Minibinder design against an HTH HARE-type domain

The binder covered a largely helical surface of an HTH HARE-type domain-containing protein from a Deltaproteobacteria bacterium, where a hydrophobic patch is bordered by charged and polar side chains. The 89-residue minibinder met it with helices 1 and 4. All structures and outcomes here were computed, and none was measured.

Target sequence: MSIVVDILSAAEEPLHISEVIRRAGEQYNVTLDRESVVSAMIKRLKKGSTFVRTAPNTFCLKGKEG

Starting design: SEEEEEEEIKFIGYLIVDNLLETFPEIKNVAEYAQRMVKLVYKHAGDIKKFLKEAIEVIEEVKEESEDEKFLKSLEKYKEALEEYVEEQ

Co-folded model of the target and the binder:
């Protein structure tokens, strides 16, 4: 289970990586650094595209971009 | 499939580029390093193994050109993530 996926799934809009990190701390009491988020997103790609980049460092889940 | 690999290559490449430019705007030649990564994204469309191998090589070359500890640490983490992805192919 990926906390990054959970955060993006709950969001009403695409989120910048800094906001993903902020919500992880506030809403899930998990401290993430940027490189850990990057690594987690790369690892998740093996099952097809889970994430869509809508702007620099800004993401949503596939299927929510539209 | 080649379409899925192309999407993955673009995502991984731009993820690295975005973070280099956002986190290290003061690093000498960081824009040139980002351009090298973007060129790899388009050079290896549809062949993720070749992309990952060459992206790791670019990261190693960039590390040899810098002495900034935070920059080197981030590059090493990017490399490790790519290496794990390669090993799981």
């Amino acid at each position: 289970m990926s906390i990054v996926v959970d955060i993006l799934s709950a969001a009403e809009e695409p989120l910048h990586i800094s906001e993903v990190i902020r919500r992880a701390g506030e809403q899930y009491n998990v401290t993430l650094d940027r490189e850990s988020v990057v690594s987690a997103m790369i690892k998740r790609l093996k099952k097809g595209s889970t994430f869509v980049r809508t702007a620099p460092n800004t993401f949503c889940l596939k299927g929510k971009e539209g | 499939s080649e379409e899925e690999e192309e999407e993955e290559i673009k995502f991984i490449g731009y993820l690295i580029v975005d973070n280099l430019l956002e986190t290290f705007p003061e690093i000498k030649n960081v824009a040139e390093y980002a351009q090298r990564m973007v060129k790899l994204v388009y050079k290896h469309a549809g062949d993720i193994k070749k992309f990952l191998k060459e992206a790791i090589e670019v990261i190693e070359e960039v590390k040899e050109e810098s002495e900034d500890e935070k920059f080197l640490k981030s590059l090493e983490k990017y490399k490790e993530a790519l290496e794990e992805y390669v090993e799981e192919q």

Each candidate edited the binder and was compared with the baseline, the best design up to that point.

1. Asp18→Tyr, in helix 1, ranked about level with the baseline and was not kept. Aspartate had formed a salt bridge with the target's Arg53 while touching Pro56 and Asn57. Tyrosine gave up the charge pair but lay against Arg53 and Pro56 and had a backbone hydrogen bond with Asn57, which may have compensated.

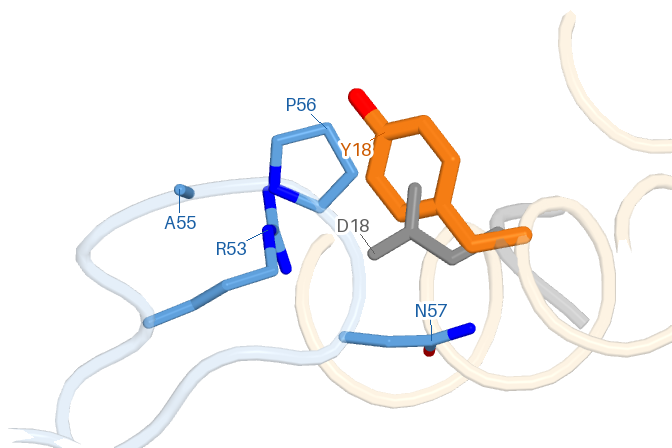
Asp18→Tyr beside the target's Arg53, Pro56 and Asn57, with the old side chain gray, the new one orange and target residues blue. These views use one predicted model apiece and draw its polar contacts as dashes; the description keeps to bonds found in a majority of the models.

2. Phe11→Val, in helix 1, was predicted to bind worse and was dropped. The ring had nestled among the target's Met41, Leu45, Phe51, Arg53 and Phe59, whereas valine reached only Leu45 and Phe51. The smaller side chain probably left this hydrophobic hollow underfilled.

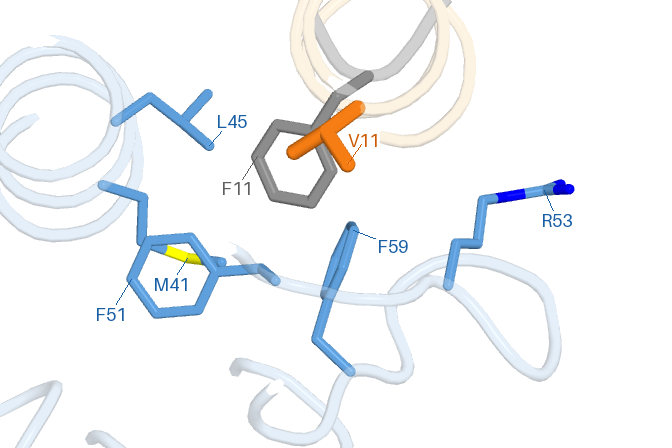
Phe11→Val among the target's Met41, Leu45, Phe51, Arg53 and Phe59.

3. Leu15→Val in helix 1, with Tyr85→Val in helix 4, left the ranking about unchanged, and the baseline stayed. Leu15 had touched the target's Val38, Ile42 and Phe59; valine retained only Phe59. Position 85 kept the target's Ile42 but exchanged Lys46 for Lys43. The separate effects could not be read from this pair.

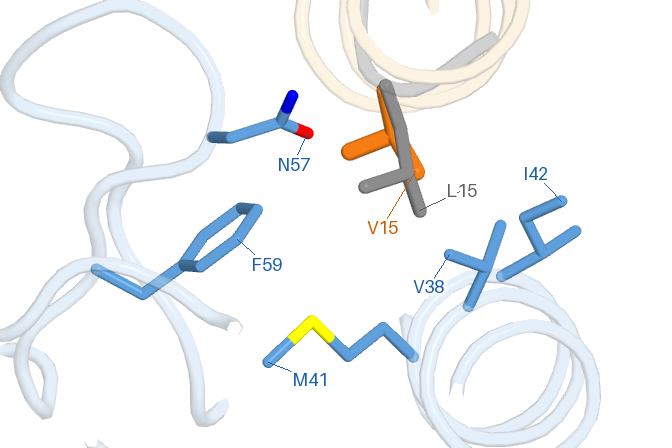
Leu15→Val near the target's Val38, Ile42 and Phe59.

4. Leu15→Val alone ranked better and became the baseline. Valine let go of the target's Ile42 but held Val38 and Phe59, and the binder's Glu8 came to rest on the target's Leu45. A compact hydrophobic group may have let the helix settle more comfortably. By comparison, Tyr85→Val appeared to have cancelled this gain in candidate 3.

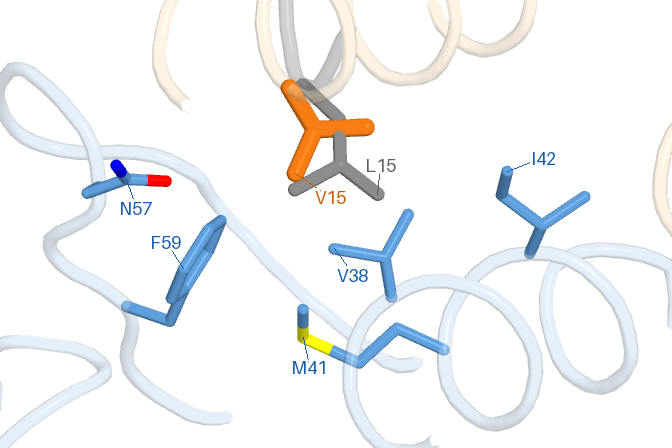
Leu15→Val with the target's Val38, Met41, Ile42 and Phe59.

5. With Val15→His and Asp18→Asn, predicted binding was far worse, and both edits were discarded. The complex could not be modelled reliably, so there were no new contacts to interpret. A bulky polar ring beside the target's Val38 and Phe59, and loss of the charge facing Arg53, were both plausible causes.

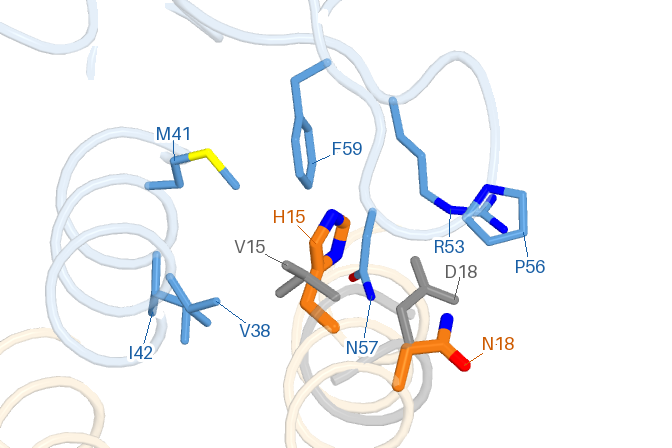
Val15→His and Asp18→Asn with the target's Val38, Arg53, Asn57 and Phe59.

6. Thr23→Leu, in helix 1, ranked worse and was set aside. Threonine had only grazed the target's Arg34, and leucine leaned against it. Meanwhile, the binder's Tyr78 and Tyr85 lost touch with the target's Glu35 and Leu45, respectively. The added bulk may have disturbed the seating of helix 4.

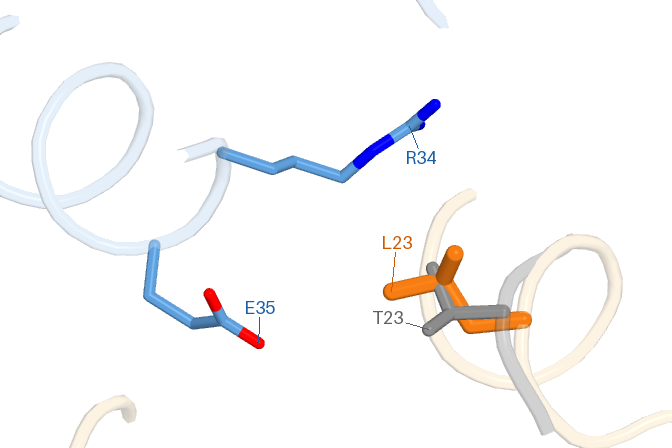
Thr23→Leu beside the target's Arg34 and Glu35.

7. Ala81→Val, in helix 4, made no real difference to the ranking, so alanine stayed. Valine kept alanine's contact with the target's Ser39 and also reached Ile42. There seemed to be room for a slightly larger hydrophobic group, but no benefit from it.

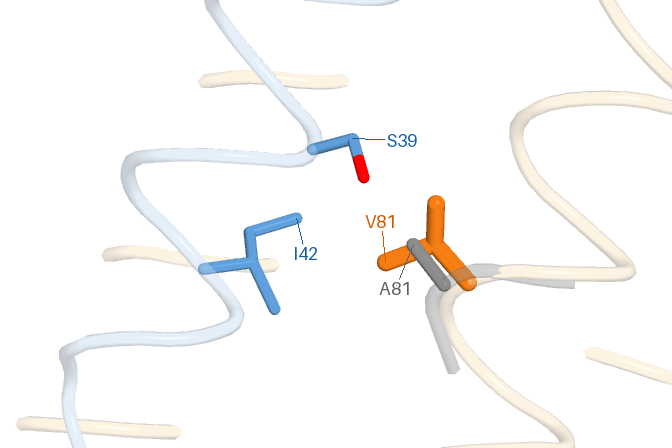
Ala81→Val facing the target's Ser39 and Ile42.

8. Glu7→Thr in helix 1, with Glu88→Gln in helix 4, was predicted to bind better, and both edits were carried forward. In the baseline, Glu7 had only brushed the target's Ser49 and Lys62, and threonine made no lasting contact. Glu88 had held the target's Lys46 by a salt bridge and a backbone hydrogen bond, while glutamine merely skimmed Lys43 and Lys46. These losses did not explain the gain, and neither edit could be credited alone.

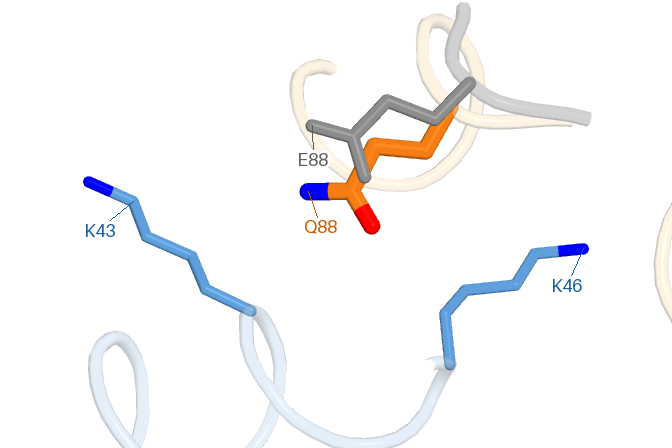
Glu88→Gln near the target's Lys43 and Lys46.

9. Glu8→Thr and Asn19→Gln, both in helix 1, ranked much like the baseline and were not adopted. Thr8 preserved the contact with the target's Leu45 and added a hydrogen bond to the Gly48 backbone. Gln19 still hydrogen-bonded to the target's Asn57 but left Arg34 for Val38. Gains and losses may have balanced.

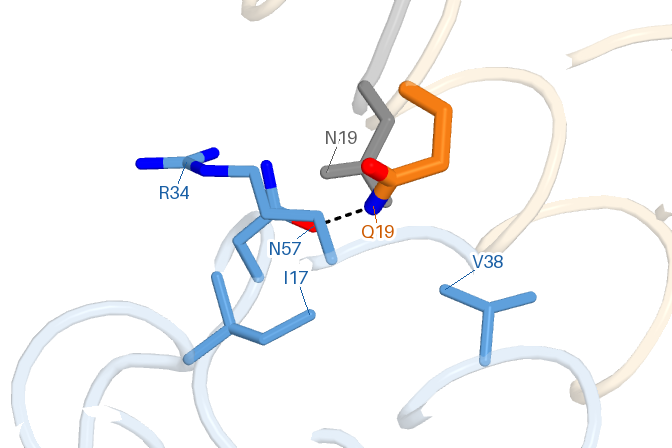
Asn19→Gln among the target's Arg34, Val38 and Asn57.

10. Ser74→Val and Lys77→Ser, in helix 4, ranked far worse and were rejected. Both positions still touched the target's Glu35, but the hydrogen bond from Ser74 to Glu35 and the salt bridge from Lys77 to the target's Asp33 were gone. This acidic edge probably needed polar or positive partners, although the pair did not show which loss mattered more.

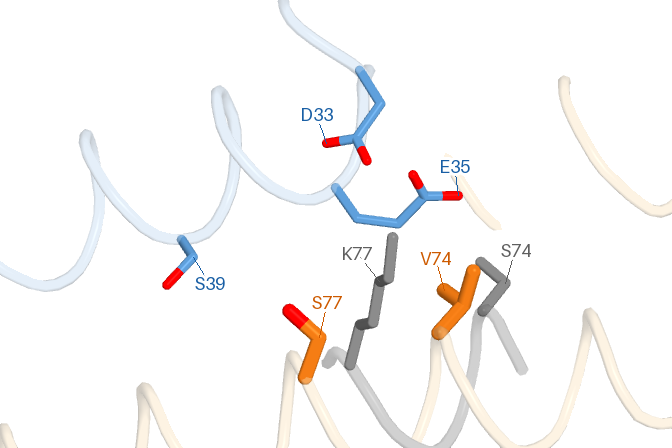
Ser74→Val and Lys77→Ser opposite the target's Asp33 and Glu35.

11. Glu60→Asn in helix 3, with Gln88→Glu, was predicted to bind worse, leaving the baseline in place. Position 60 had no persistent target contact in either form. Glu88 regained its contact and backbone hydrogen bond with the target's Lys46, though not the salt bridge. The result was consistent with a preference for glutamine, but an indirect effect of Asn60 remained possible.

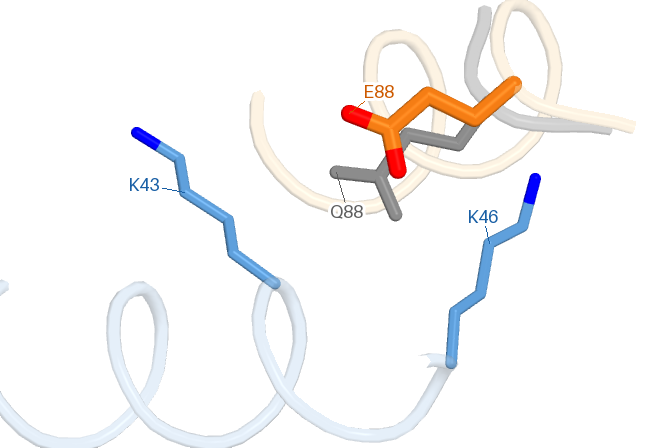
Gln88→Glu near the target's Lys43 and Lys46.

12. Ala81→Val, now on the baseline carrying Thr7 and Gln88, again ranked about the same and was not retained. Valine once more added the target's Ile42 to its Ser39 contact, while the binder's Ser74 fitted less closely against the target's Glu35.

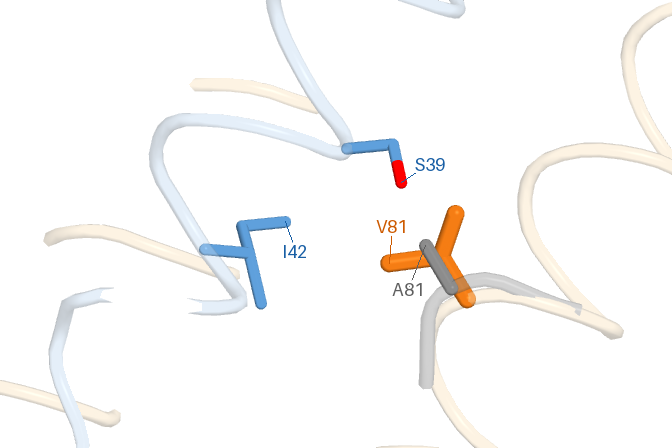
Ala81→Val next to the target's Ser39 and Ile42.

13. For Tyr14→Gln, in helix 1, the ranking was worse, so tyrosine remained. Glutamine still touched the target's Arg53 and even added a hydrogen bond to it. An aromatic face can pair well with arginine's flat, charged end, and an exposed hydrogen bond was perhaps a poor substitute.

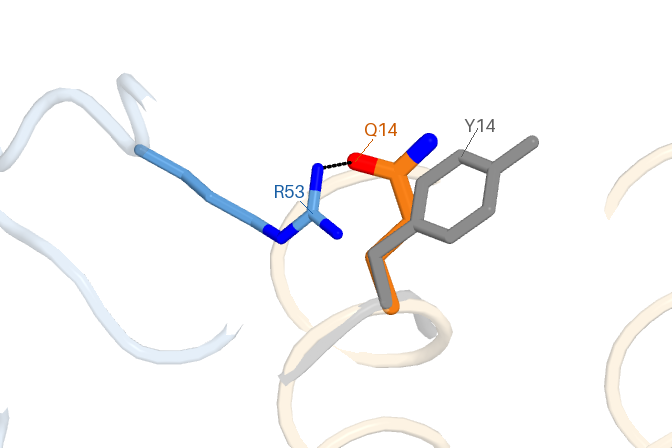
Tyr14→Gln against the target's Arg53.

14. Val15→Thr, with Ile27→Ser in a binder loop, was predicted to bind worse and went no further. Threonine touched the target's Val38 and Phe59 as valine had, but brought a hydroxyl into hydrophobic surroundings. Position 27 had no stable target contact before or after, though serine might have loosened the binder's own fold. Either edit could have been responsible.

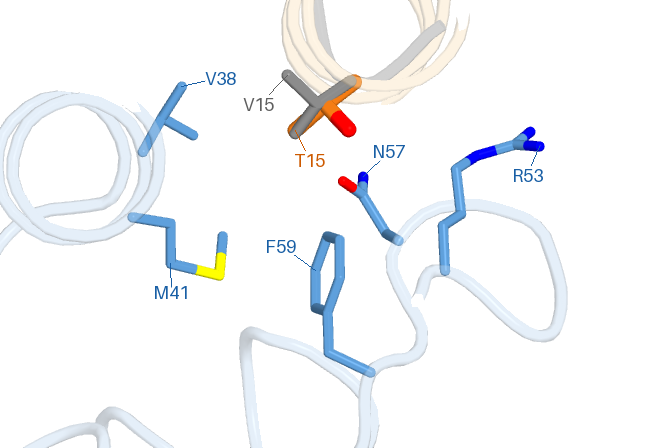
Val15→Thr near the target's Val38, Met41 and Phe59.

15. Ile12→Tyr in helix 1, with Tyr85→His, ranked far worse, and neither edit was kept. Both original residues had covered the target's Ile42 and Leu45, and both replacements lost Leu45. His85 also lost the target's Lys46, while gaining a hydrogen bond to the Ile42 backbone. Poorer coverage of the hydrophobic patch was a likely cause, with each edit's share unknown.

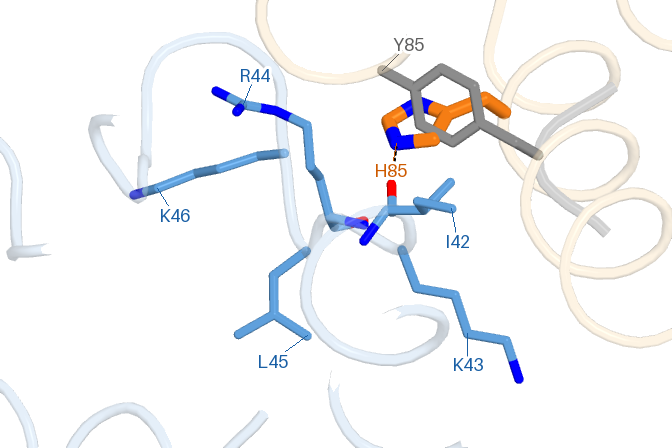
Tyr85→His beside the target's Ile42, Leu45 and Lys46.

16. Ala81→Gln ranked worse and was left out. Glutamine touched the target's Ser39 just as alanine had, but the binder's Ser74 drew back from the target's Glu35, and Tyr78 from both Glu35 and Val38. Since valine had been tolerated, the longer polar chain may have nudged helix 4 away.

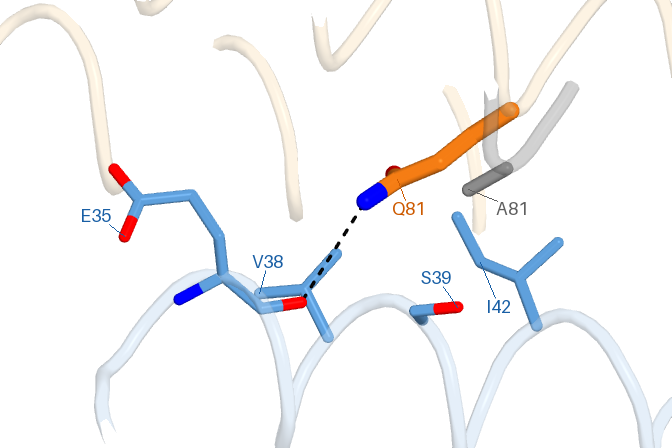
Ala81→Gln with the target's Glu35, Val38, Ser39 and Ile42.

The best design overall was candidate 8, carrying Glu7→Thr, Leu15→Val and Glu88→Gln. It ranked better than the start, and its interface was predicted with confidence.

Final design: SEEEEETEIKFIGYVIVDNLLETFPEIKNVAEYAQRMVKLVYKHAGDIKKFLKEAIEVIEEVKEESEDEKFLKSLEKYKEALEEYVEQQ

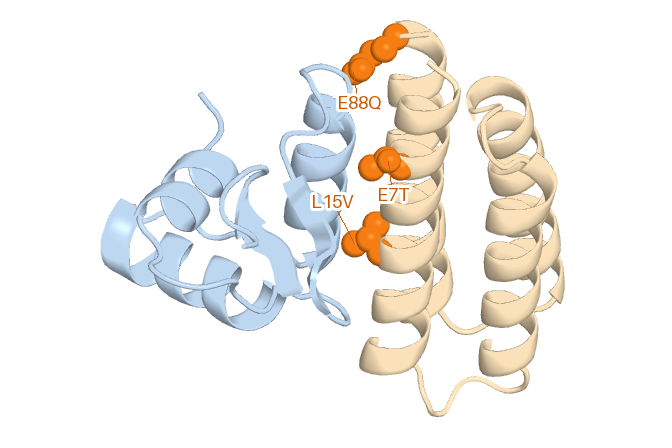
The final complex, with the target pale blue, the binder pale orange and side chains that differ from the start as orange spheres.

On the hydrophobic patch, the predictions favored a large ring at binder position 11, among the target's Met41, Leu45, Phe51 and Phe59, and a compact valine at 15 against Val38 and Phe59. They also favored tyrosine at 14 against the target's Arg53 and, on evidence from paired edits, Ile12 and Tyr85 over the target's Ile42 and Leu45.

Around the rim, the favored designs kept Ser74 and Lys77 opposite the target's Glu35 and Asp33. The binder's Asp18, Asn19 and Glu22 formed a polar network with the target's Arg53, Asn57, Arg34 and His16, although tyrosine at 18 and glutamine at 19 appeared tolerable. Neutral residues at binder positions 7 and 88 were favored as a pair, and position 81 accepted alanine or valine.

The predictions argued against shrinking Phe11, removing the ring at 14, placing leucine at 23 or glutamine at 81, and stripping the partners from the target's acidic edge. Polar residues at 15 also looked unfavorable, though they were tried only alongside other edits.